Student: The target is the transcriptional coactivator p15 (PC4) C-terminal domain-containing protein from Elusimicrobiaceae.

Target sequence: MSESSFTLLREIGILPLEENEEVLFSIDAYRGFRYVSIRRYLQTDGFSGATRDGITLTPEIARVLIPMIAALPDRESDVKLGDIGKFAKRPGICVVVGLAGFRGKVGLTFYQTQEGSRSRKGIWLPFSKIKEIKKLFQDTLTILEEQPEIEF

Starting minibinder: GKISADELWGLLMDQARKDIDRAFELVAEKAGPEVANSEATRKALLLLFPELEDQATEIADEYEKQ

Predicted starting complex, target first:
Amino acid sequence: MSESSFTLLREIGILPLEENEEVLFSIDAYRGFRYVSIRRYLQTDGFSGATRDGITLTPEIARVLIPMIAALPDRESDVKLGDIGKFAKRPGICVVVGLAGFRGKVGLTFYQTQEGSRSRKGIWLPFSKIKEIKKLFQDTLTILEEQPEIEF
Amino acid sequence: GKISADELWGLLMDQARKDIDRAFELVAEKAGPEVANSEATRKALLLLFPELEDQATEIADEYEKQ
Repeated sequence: MSESSFTLLREIGILPLEENEEVLFSIDAYRGFRYVSIRRYLQTDGFSGATRDGITLTPEIARVLIPMIAALPDRESDVKLGDIGKFAKRPGICVVVGLAGFRGKVGLTFYQTQEGSRSRKGIWLPFSKIKEIKKLFQDTLTILEEQPEIEF
Repeated sequence: GKISADELWGLLMDQARKDIDRAFELVAEKAGPEVANSEATRKALLLLFPELEDQATEIADEYEKQ
């Protein structure tokens, strides 16, 4: 109802990572529009806040993508590396979701392409936490369905 | 001291949100609140947010290289 300007961030939950790092799953609401935010945060004595590592998904993308994530195997040994989806976010911009290695570990990766070229915008979530990740995405979908919005 | 790239990103995102809010205020002042709240105006102005977010990331990445 009161989403006519910047509305307080709607926190879905956090995925704890390495010491002093977490990924926040949230739904931002702005003037009746909602989008999903998945973003790495640093928490130290001198600094607490969002980092550049993150991705924003439209509700349309999230509604298609979340069931696909739910269908992933729970065991890393059953994982097949590679892209699982490519989604148009806006003209010239796509979000690519897949399973990829990073620093010797498998994870769920989200990245953007701009005019077909991969950008540095994205985030990687460790597959060792896939059950928590699935839960966070399911909670996100539940909240998206609780209050319809004007979509982009 | 020198701020980190992530701090710069945060400052740029804060500014982006303020700029969008100001754009809506200007439309309300010049064209009326019903025009500012129209779907067409919201679509036009809110499509800027992801572009500004992408630019903030690029600026912060370039800053880090220095």

Tutor: Every structure and change in binding here comes from computer prediction, not from laboratory measurement.

Student: The first round makes the binder replacements E7→I, W9→D and F49→W. In helix 1, E7 rests against target F47, and W9 against target R39, T51 and R52. F49, in helix 3, has no consistent contact.

Tutor: The design is predicted to bind much more weakly, with no reliable placement on the target. Trading a broad ring for a small charged group may be costly, but three simultaneous changes obscure the cause. We keep the starting design.

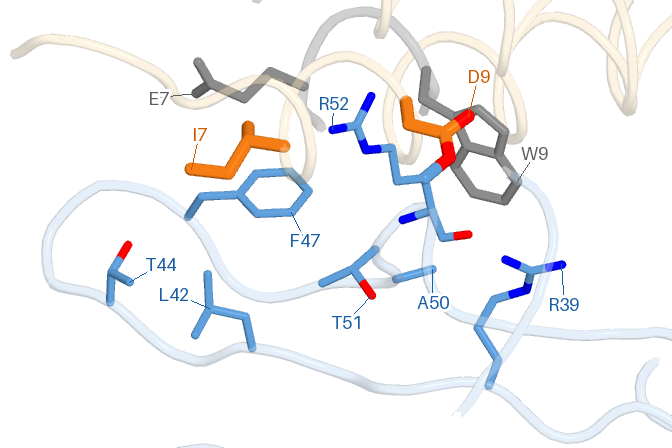
W9→D and E7→I near target R39, F47, T51 and R52, with old side chains gray, new ones orange and target residues blue. The close-ups each come from a single predicted structure, whose polar contacts are dashed; the description keeps to bonds found in a majority of the models.

Student: What about W9→Q with E53→T? Binder E53, in helix 3, forms salt bridges with target R39 and K121 and a hydrogen bond with target T56.

Tutor: Predicted binding is again far weaker, and the binder's position is uncertain. Glutamine lacks tryptophan's flat surface and threonine has no charge, so either could contribute.

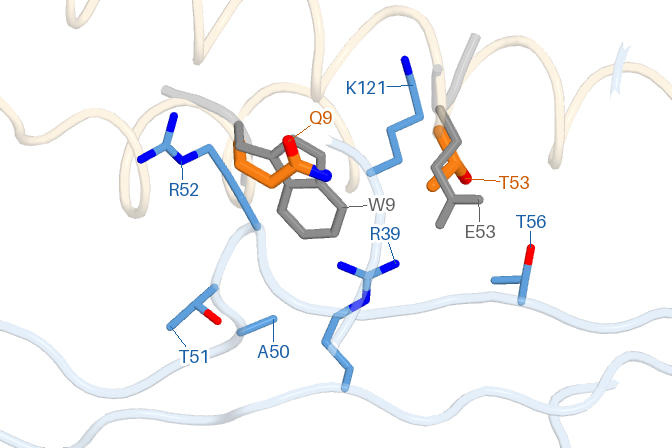
W9→Q and E53→T with target R39, T51, R52, T56 and K121.

Student: Next come R17→Y and F49→E. Binder R17, in helix 1, lies against target F6.

Tutor: This pair is predicted to bind more weakly. No dependable arrangement emerges, so contacts cannot explain why.

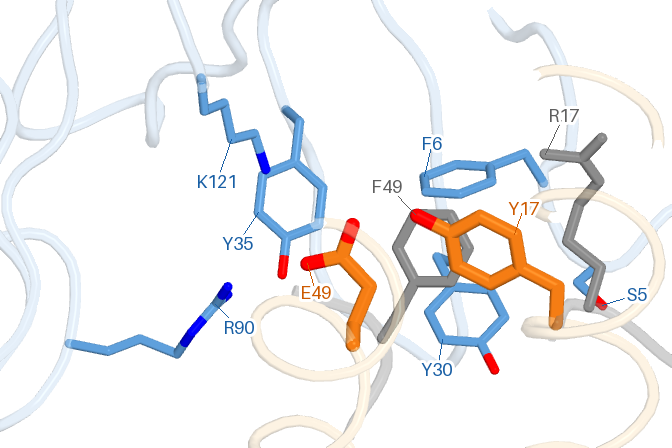
R17→Y and F49→E near target F6, Y30 and Y35.

Student: Suppose we preserve charge, with R17→K and D54→E. Binder D54, in helix 3, pairs with target R90 and K121 and hydrogen-bonds to target Q112.

Tutor: Weaker binding is predicted. K17 still meets target F6, but E54 retains only the K121 salt bridge, and binder E53 loses its bond to target T56. The longer acid may fit this polar cluster less well, though K17 could also matter.

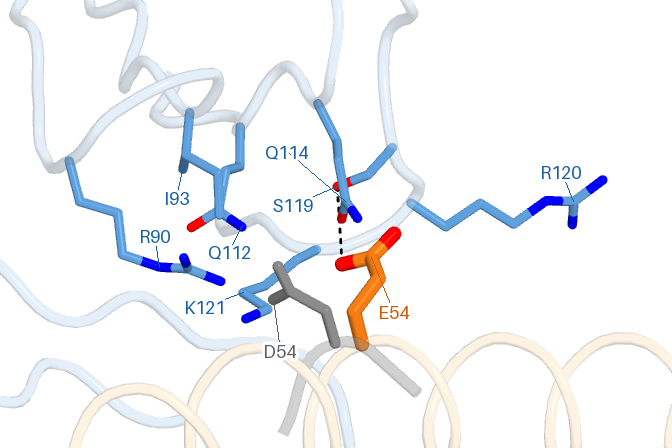
D54→E among target R90, Q112 and K121.

Student: How about R17→Q, L46→F and E53→R? Binder L46, in helix 3, nestles against target Y30, F33 and F152.

Tutor: The design is predicted to bind far more weakly and finds no convincing position. Arginine at 53 might be repelled by target R39 and K121, but the other replacements remain suspects.

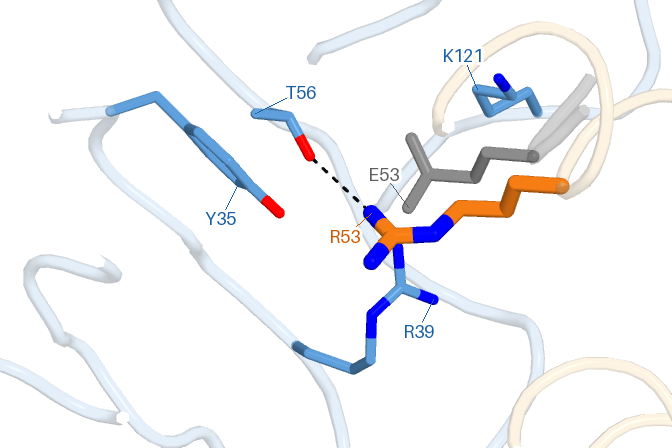
E53→R beside target Y35, R39, T56 and K121.

Student: And A5→P with E53→F? Binder A5, in helix 1, only grazes target R52.

Tutor: Much weaker predicted binding, again without a trustworthy placement. Proline could disturb the helix, or phenylalanine could crowd a polar site. The starting design is still the best design so far.

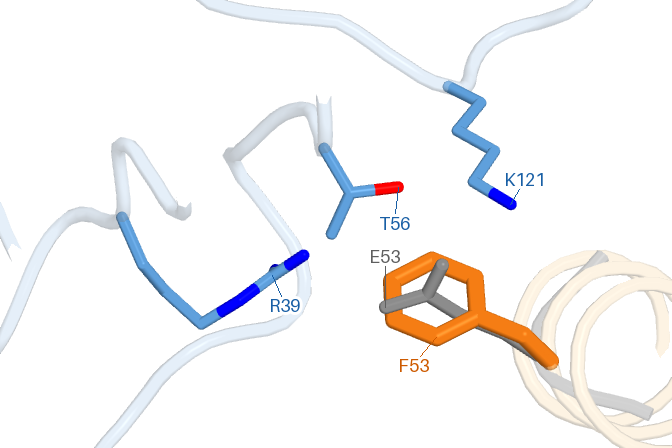
E53→F beside target R39, T56 and K121.

Student: Now L46→K and D61→N. L46 has its three aromatic partners, and binder D61, in helix 3, forms salt bridges with target R52 and R120.

Tutor: This one is predicted to bind more tightly, and both replacements carry forward. K46 touches only target F33, while N61 hydrogen-bonds to target R52 and, through its backbone, to R120. Binder W9 also reaches target A50. A neutral amide may suffice between those arginines, but the contacts do not clearly explain the gain.

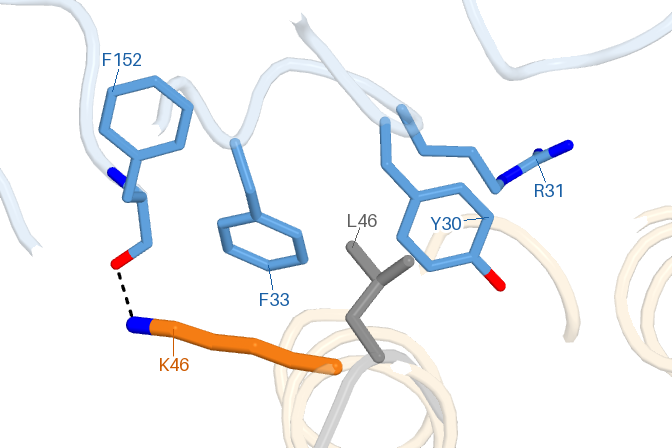
L46→K with target Y30, R31, F33 and F152.

Student: On that background, what do R42→Y and T57→E do? Both are in helix 3. R42 hydrogen-bonds to the backbone of target R31 and leans on target F33, while T57 touches target K121.

Tutor: They are predicted to weaken binding greatly. Y42 meets target F33, I150 and F152 but loses the backbone bond, and E57 still touches K121. The binder shifts, losing the packing of D54 on target K121 and of N61 on target R120. Arginine may have helped hold the alignment.

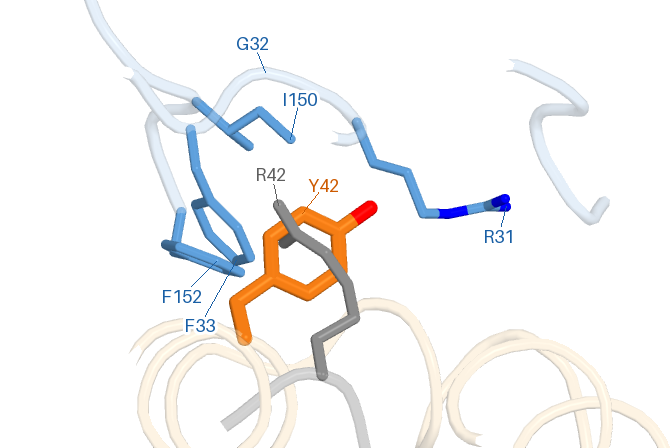
R42→Y near target R31, F33, I150 and F152.

Student: The next round combines E51→I and E53→R. Binder E51, in helix 3, brushes target R90, and E53 holds its two salt bridges.

Tutor: Binding is predicted to be far weaker, with no clear placement. Removing two acids and adding a positive charge probably suits this basic surface poorly.

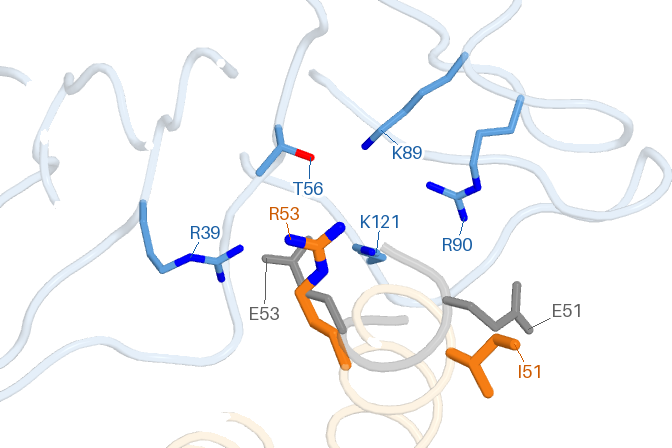
E53→R and E51→I near target R39, K89, R90 and K121.

Student: What about L47→E and P50→F in helix 3? At this stage L47 has no lasting contact, and P50 just skims target R90.

Tutor: Tighter binding is predicted, making this the best design so far. F50 settles against target Y35 and T56, while E47 only brushes R90. Binder R42, K43 and L45 gain packing against target R31, F33 and Y30, respectively. The ring plausibly covers surface that proline could not reach, although its effect is not isolated.

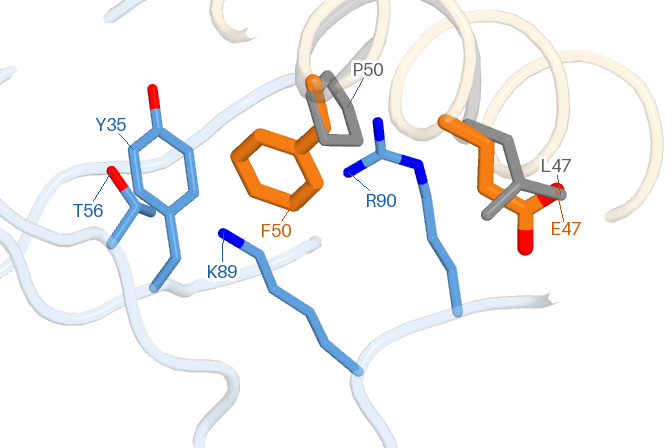
P50→F and L47→E with target Y35, T56, K89 and R90.

Student: From there, consider E53→D, E62→N and E64→Y, all in helix 3. E53 pairs with target R39 and K121, E62 with target R120, and E64 with target R52.

Tutor: Predicted binding is about the same, so these are not kept. D53 retains only the K121 bridge, N62 hydrogen-bonds to R120, and Y64 has no regular partner. Those lost bridges may be dispensable, or offset by gains such as a hydrogen bond from binder T57 to target K121.

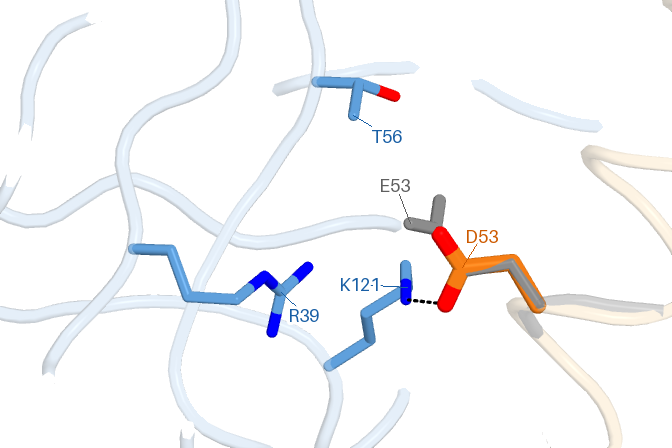
E53→D beside target R39, T56 and K121.

Student: Then D6→T and W9→G? Binder D6, in helix 1, bridges to target R40 and R52, bonds to the R52 backbone, and touches target F47 and T51. W9 covers target R39, A50, T51 and R52.

Tutor: The pair is predicted to bind more weakly. T6 keeps T51 and a backbone bond to R52 but has no salt bridges, and G9 hardly reaches R52. Binder M13 picks up contacts with target R39 and R52, apparently without making up for the lost ring and charge.

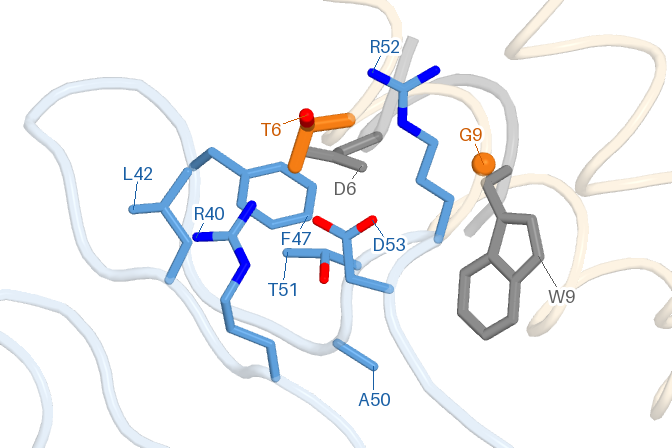
D6→T and W9→G near target R40, F47, A50, T51 and R52.

Student: What happens with K43→I and K65→G in helix 3? K43 rests on target F33, and K65 sits near the similarly charged target R120.

Tutor: There is little predicted change, and neither is retained. I43 still meets F33, suggesting that a hydrocarbon surface is enough there. G65 makes no consistent contact, and removing the charge clash brings no evident benefit in this pair.

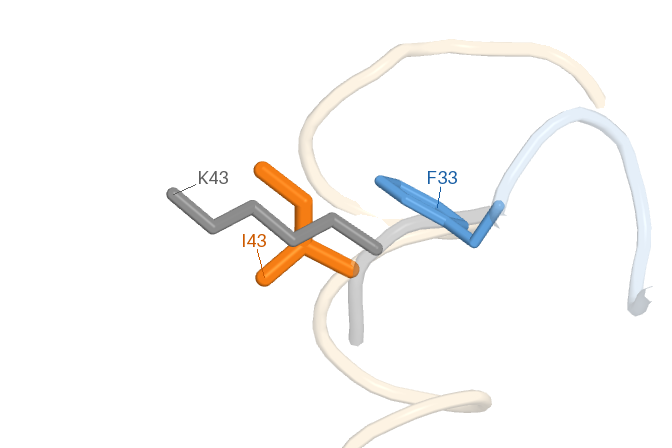
K43→I beside target F33.

Student: Next are S4→G, L45→I and E64→Q. Binder S4 is in a loop without a regular partner, L45 in helix 3 touches target Y30, and E64 pairs with target R52.

Tutor: The design is predicted to bind about as tightly, so the best design so far stands. G4 stays out of contact, I45 keeps Y30, and Q64 only grazes R52. Binder R42 also loses its contacts with target R31, so that backbone bond alone probably does not explain the earlier result with tyrosine.

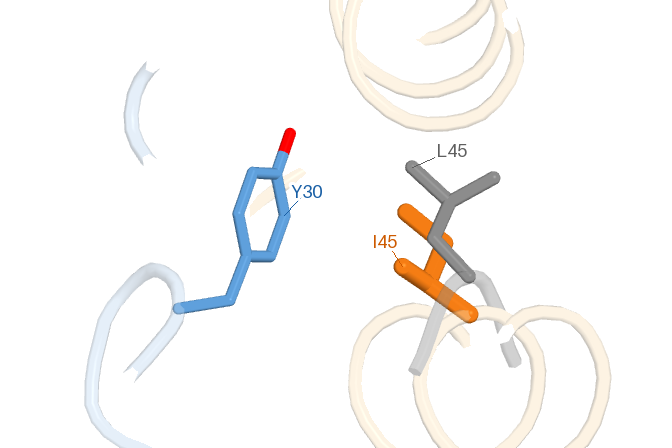
L45→I beside target Y30.

Student: How do K30→L, K46→L and K65→E fare? Binder K30, in helix 1, has no stable target contact. K46 touches target F33, and K65 is still near target R120.

Tutor: Together they are predicted to bind more tightly, and all carry forward. L30 remains out of contact, L46 packs against target Y30, F33 and Y35, and E65 forms a salt bridge with R120. Better coverage of the rings and attraction in place of repulsion could both help. Lysine at 46 also appeared in an improved design, so leucine's own contribution is uncertain.

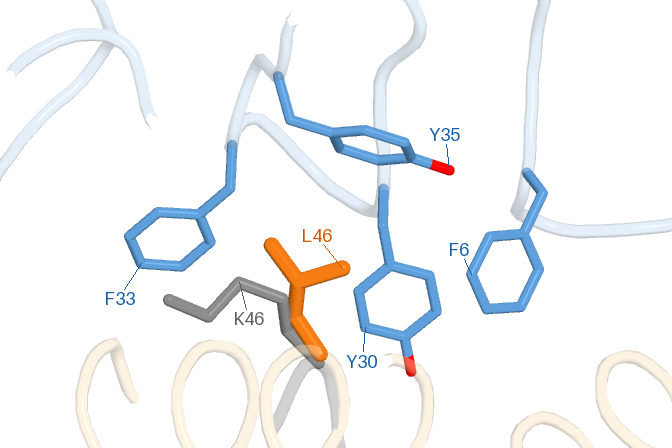
K46→L among target F6, Y30, F33 and Y35.

Student: Now L46→A, F49→R and N61→K. L46 has those three rings, F49 now lies against target F6, and N61 hydrogen-bonds to target R52 and touches R120.

Tutor: A large loss of binding strength is predicted. A46 no longer reaches Y35, though R49 still touches F6. K61 gains a salt bridge with target D53 but lies against both arginines. Binder R42 and L45 also lose target F33 and Y30, respectively. Poorer aromatic packing and crowded positive charges are plausible causes.

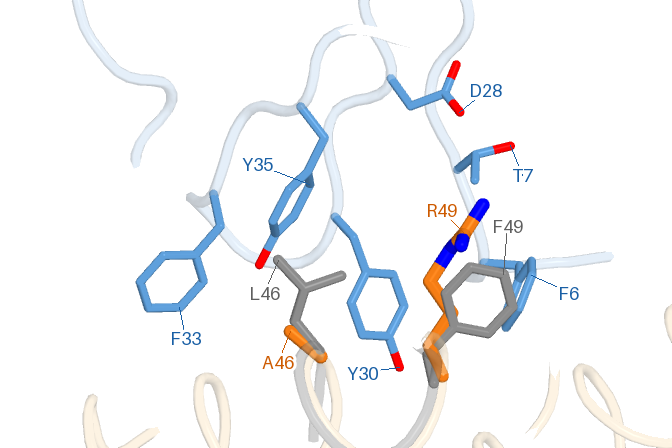
L46→A and F49→R near target F6, Y30, F33 and Y35.

Student: What about W9→E with A60→W? W9 has its four target partners, while binder A60, in helix 3, only just reaches target R52.

Tutor: This design is predicted to bind much more weakly. E9 and W60 both touch R52, but position 9 loses R39, A50 and T51. Every design lacking W9 has fared worse, which suggests its broad ring matters, although it is never replaced alone.

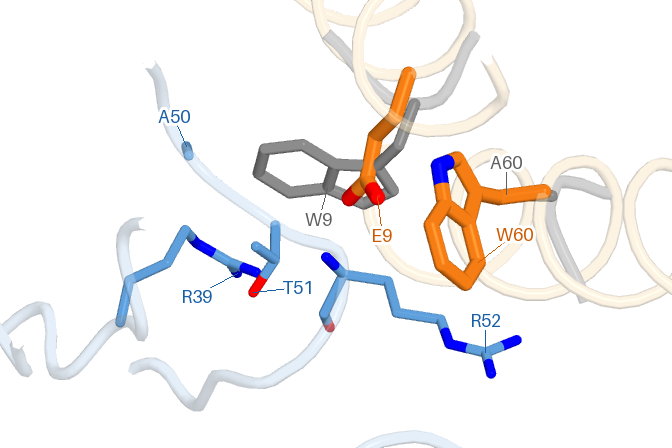
W9→E and A60→W with target R39, A50, T51 and R52.

Student: And D6→E with E53→A? D6 touches target F47 and T51 and bonds to R52 through both side chain and backbone. E53 bridges target R39 and K121.

Tutor: Predicted binding barely moves, and the pair is not adopted. E6 preserves those contacts and adds packing on R52, while A53 only skims K121. Unless E6 compensates, the bridges at 53 seem optional. The earlier losses may therefore reflect unsuitable side chains there or the accompanying replacements.

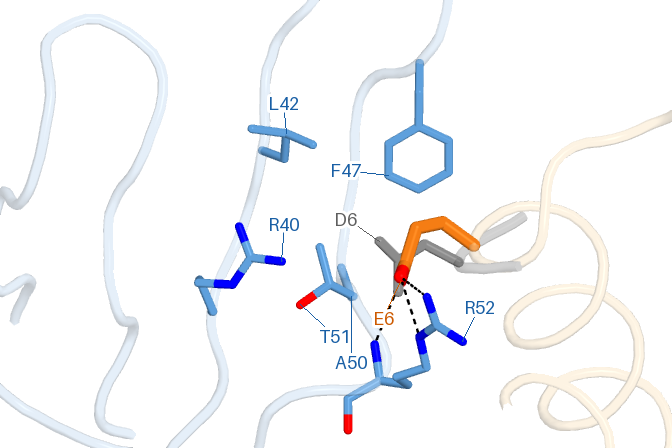
D6→E near target R40, F47, T51 and R52.

Student: What do N37→F and F49→Y do? Binder N37, in helix 2, brushes target R31, and F49 rests on target F6.

Tutor: They leave predicted binding essentially unchanged and are set aside. F37 still only brushes R31, and Y49 keeps F6, presumably because it offers a similar ring.

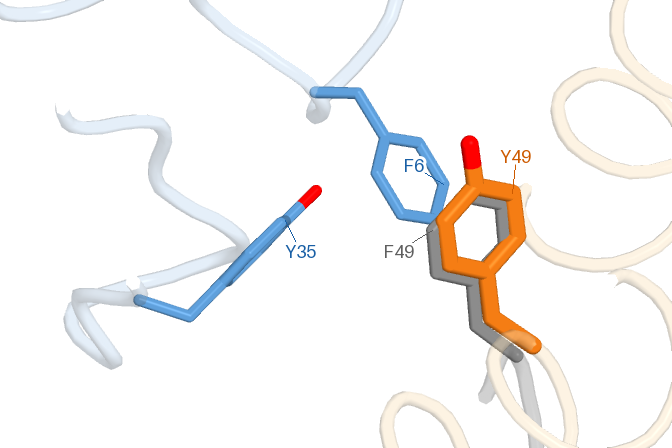
F49→Y beside target F6 and Y35.

Student: Which design is best overall?

Tutor: The one carrying K30→L, L47→E, P50→F, D61→N and K65→E, with position 46 back to leucine. It has a confidently modelled interface and is predicted to bind much more tightly than the start.

Final minibinder: GKISADELWGLLMDQARKDIDRAFELVAELAGPEVANSEATRKALLELFFELEDQATEIANEYEEQ

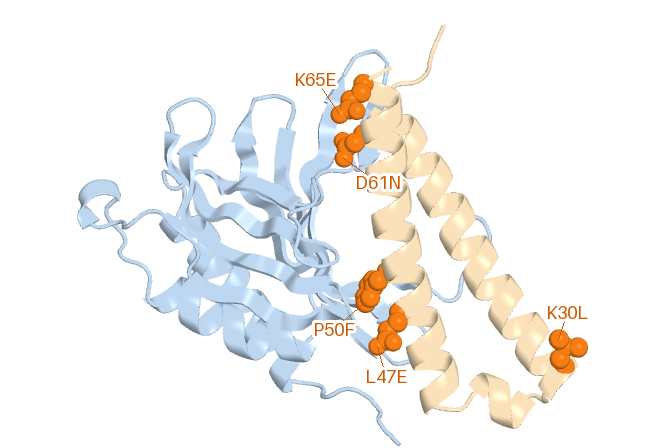
The final complex, with the target pale blue, the binder pale orange and side chains that differ from the start as orange spheres.

Student: So what does this target want from a binder?

Tutor: The predictions favor broad packing supported by acidic and polar groups, though the replacements all came in combinations. In helix 1, they favor tryptophan at 9 across target R39, A50, T51 and R52, an acid at 6 beside R52, and arginine at 17 against target F6.

In helix 3, the target's aromatic patch of F6, Y30, F33 and Y35 suits arginine at 42, leucine or isoleucine at 45, leucine at 46, phenylalanine or tyrosine at 49, and phenylalanine at 50. Its basic surface suits aspartate at 54 for R90 and K121, asparagine at 61 for R52, and glutamate at 65 for R120. Binder positions 43, 62 and 64 look more tolerant, and 53 accepts an acid or alanine.

The predictions argue against giving up W9, putting tyrosine at 42, shrinking 46 to alanine, or charging 49. They also disfavor a bulky or positive residue at 53 and a positive one at 61, where the target already presents positive charges.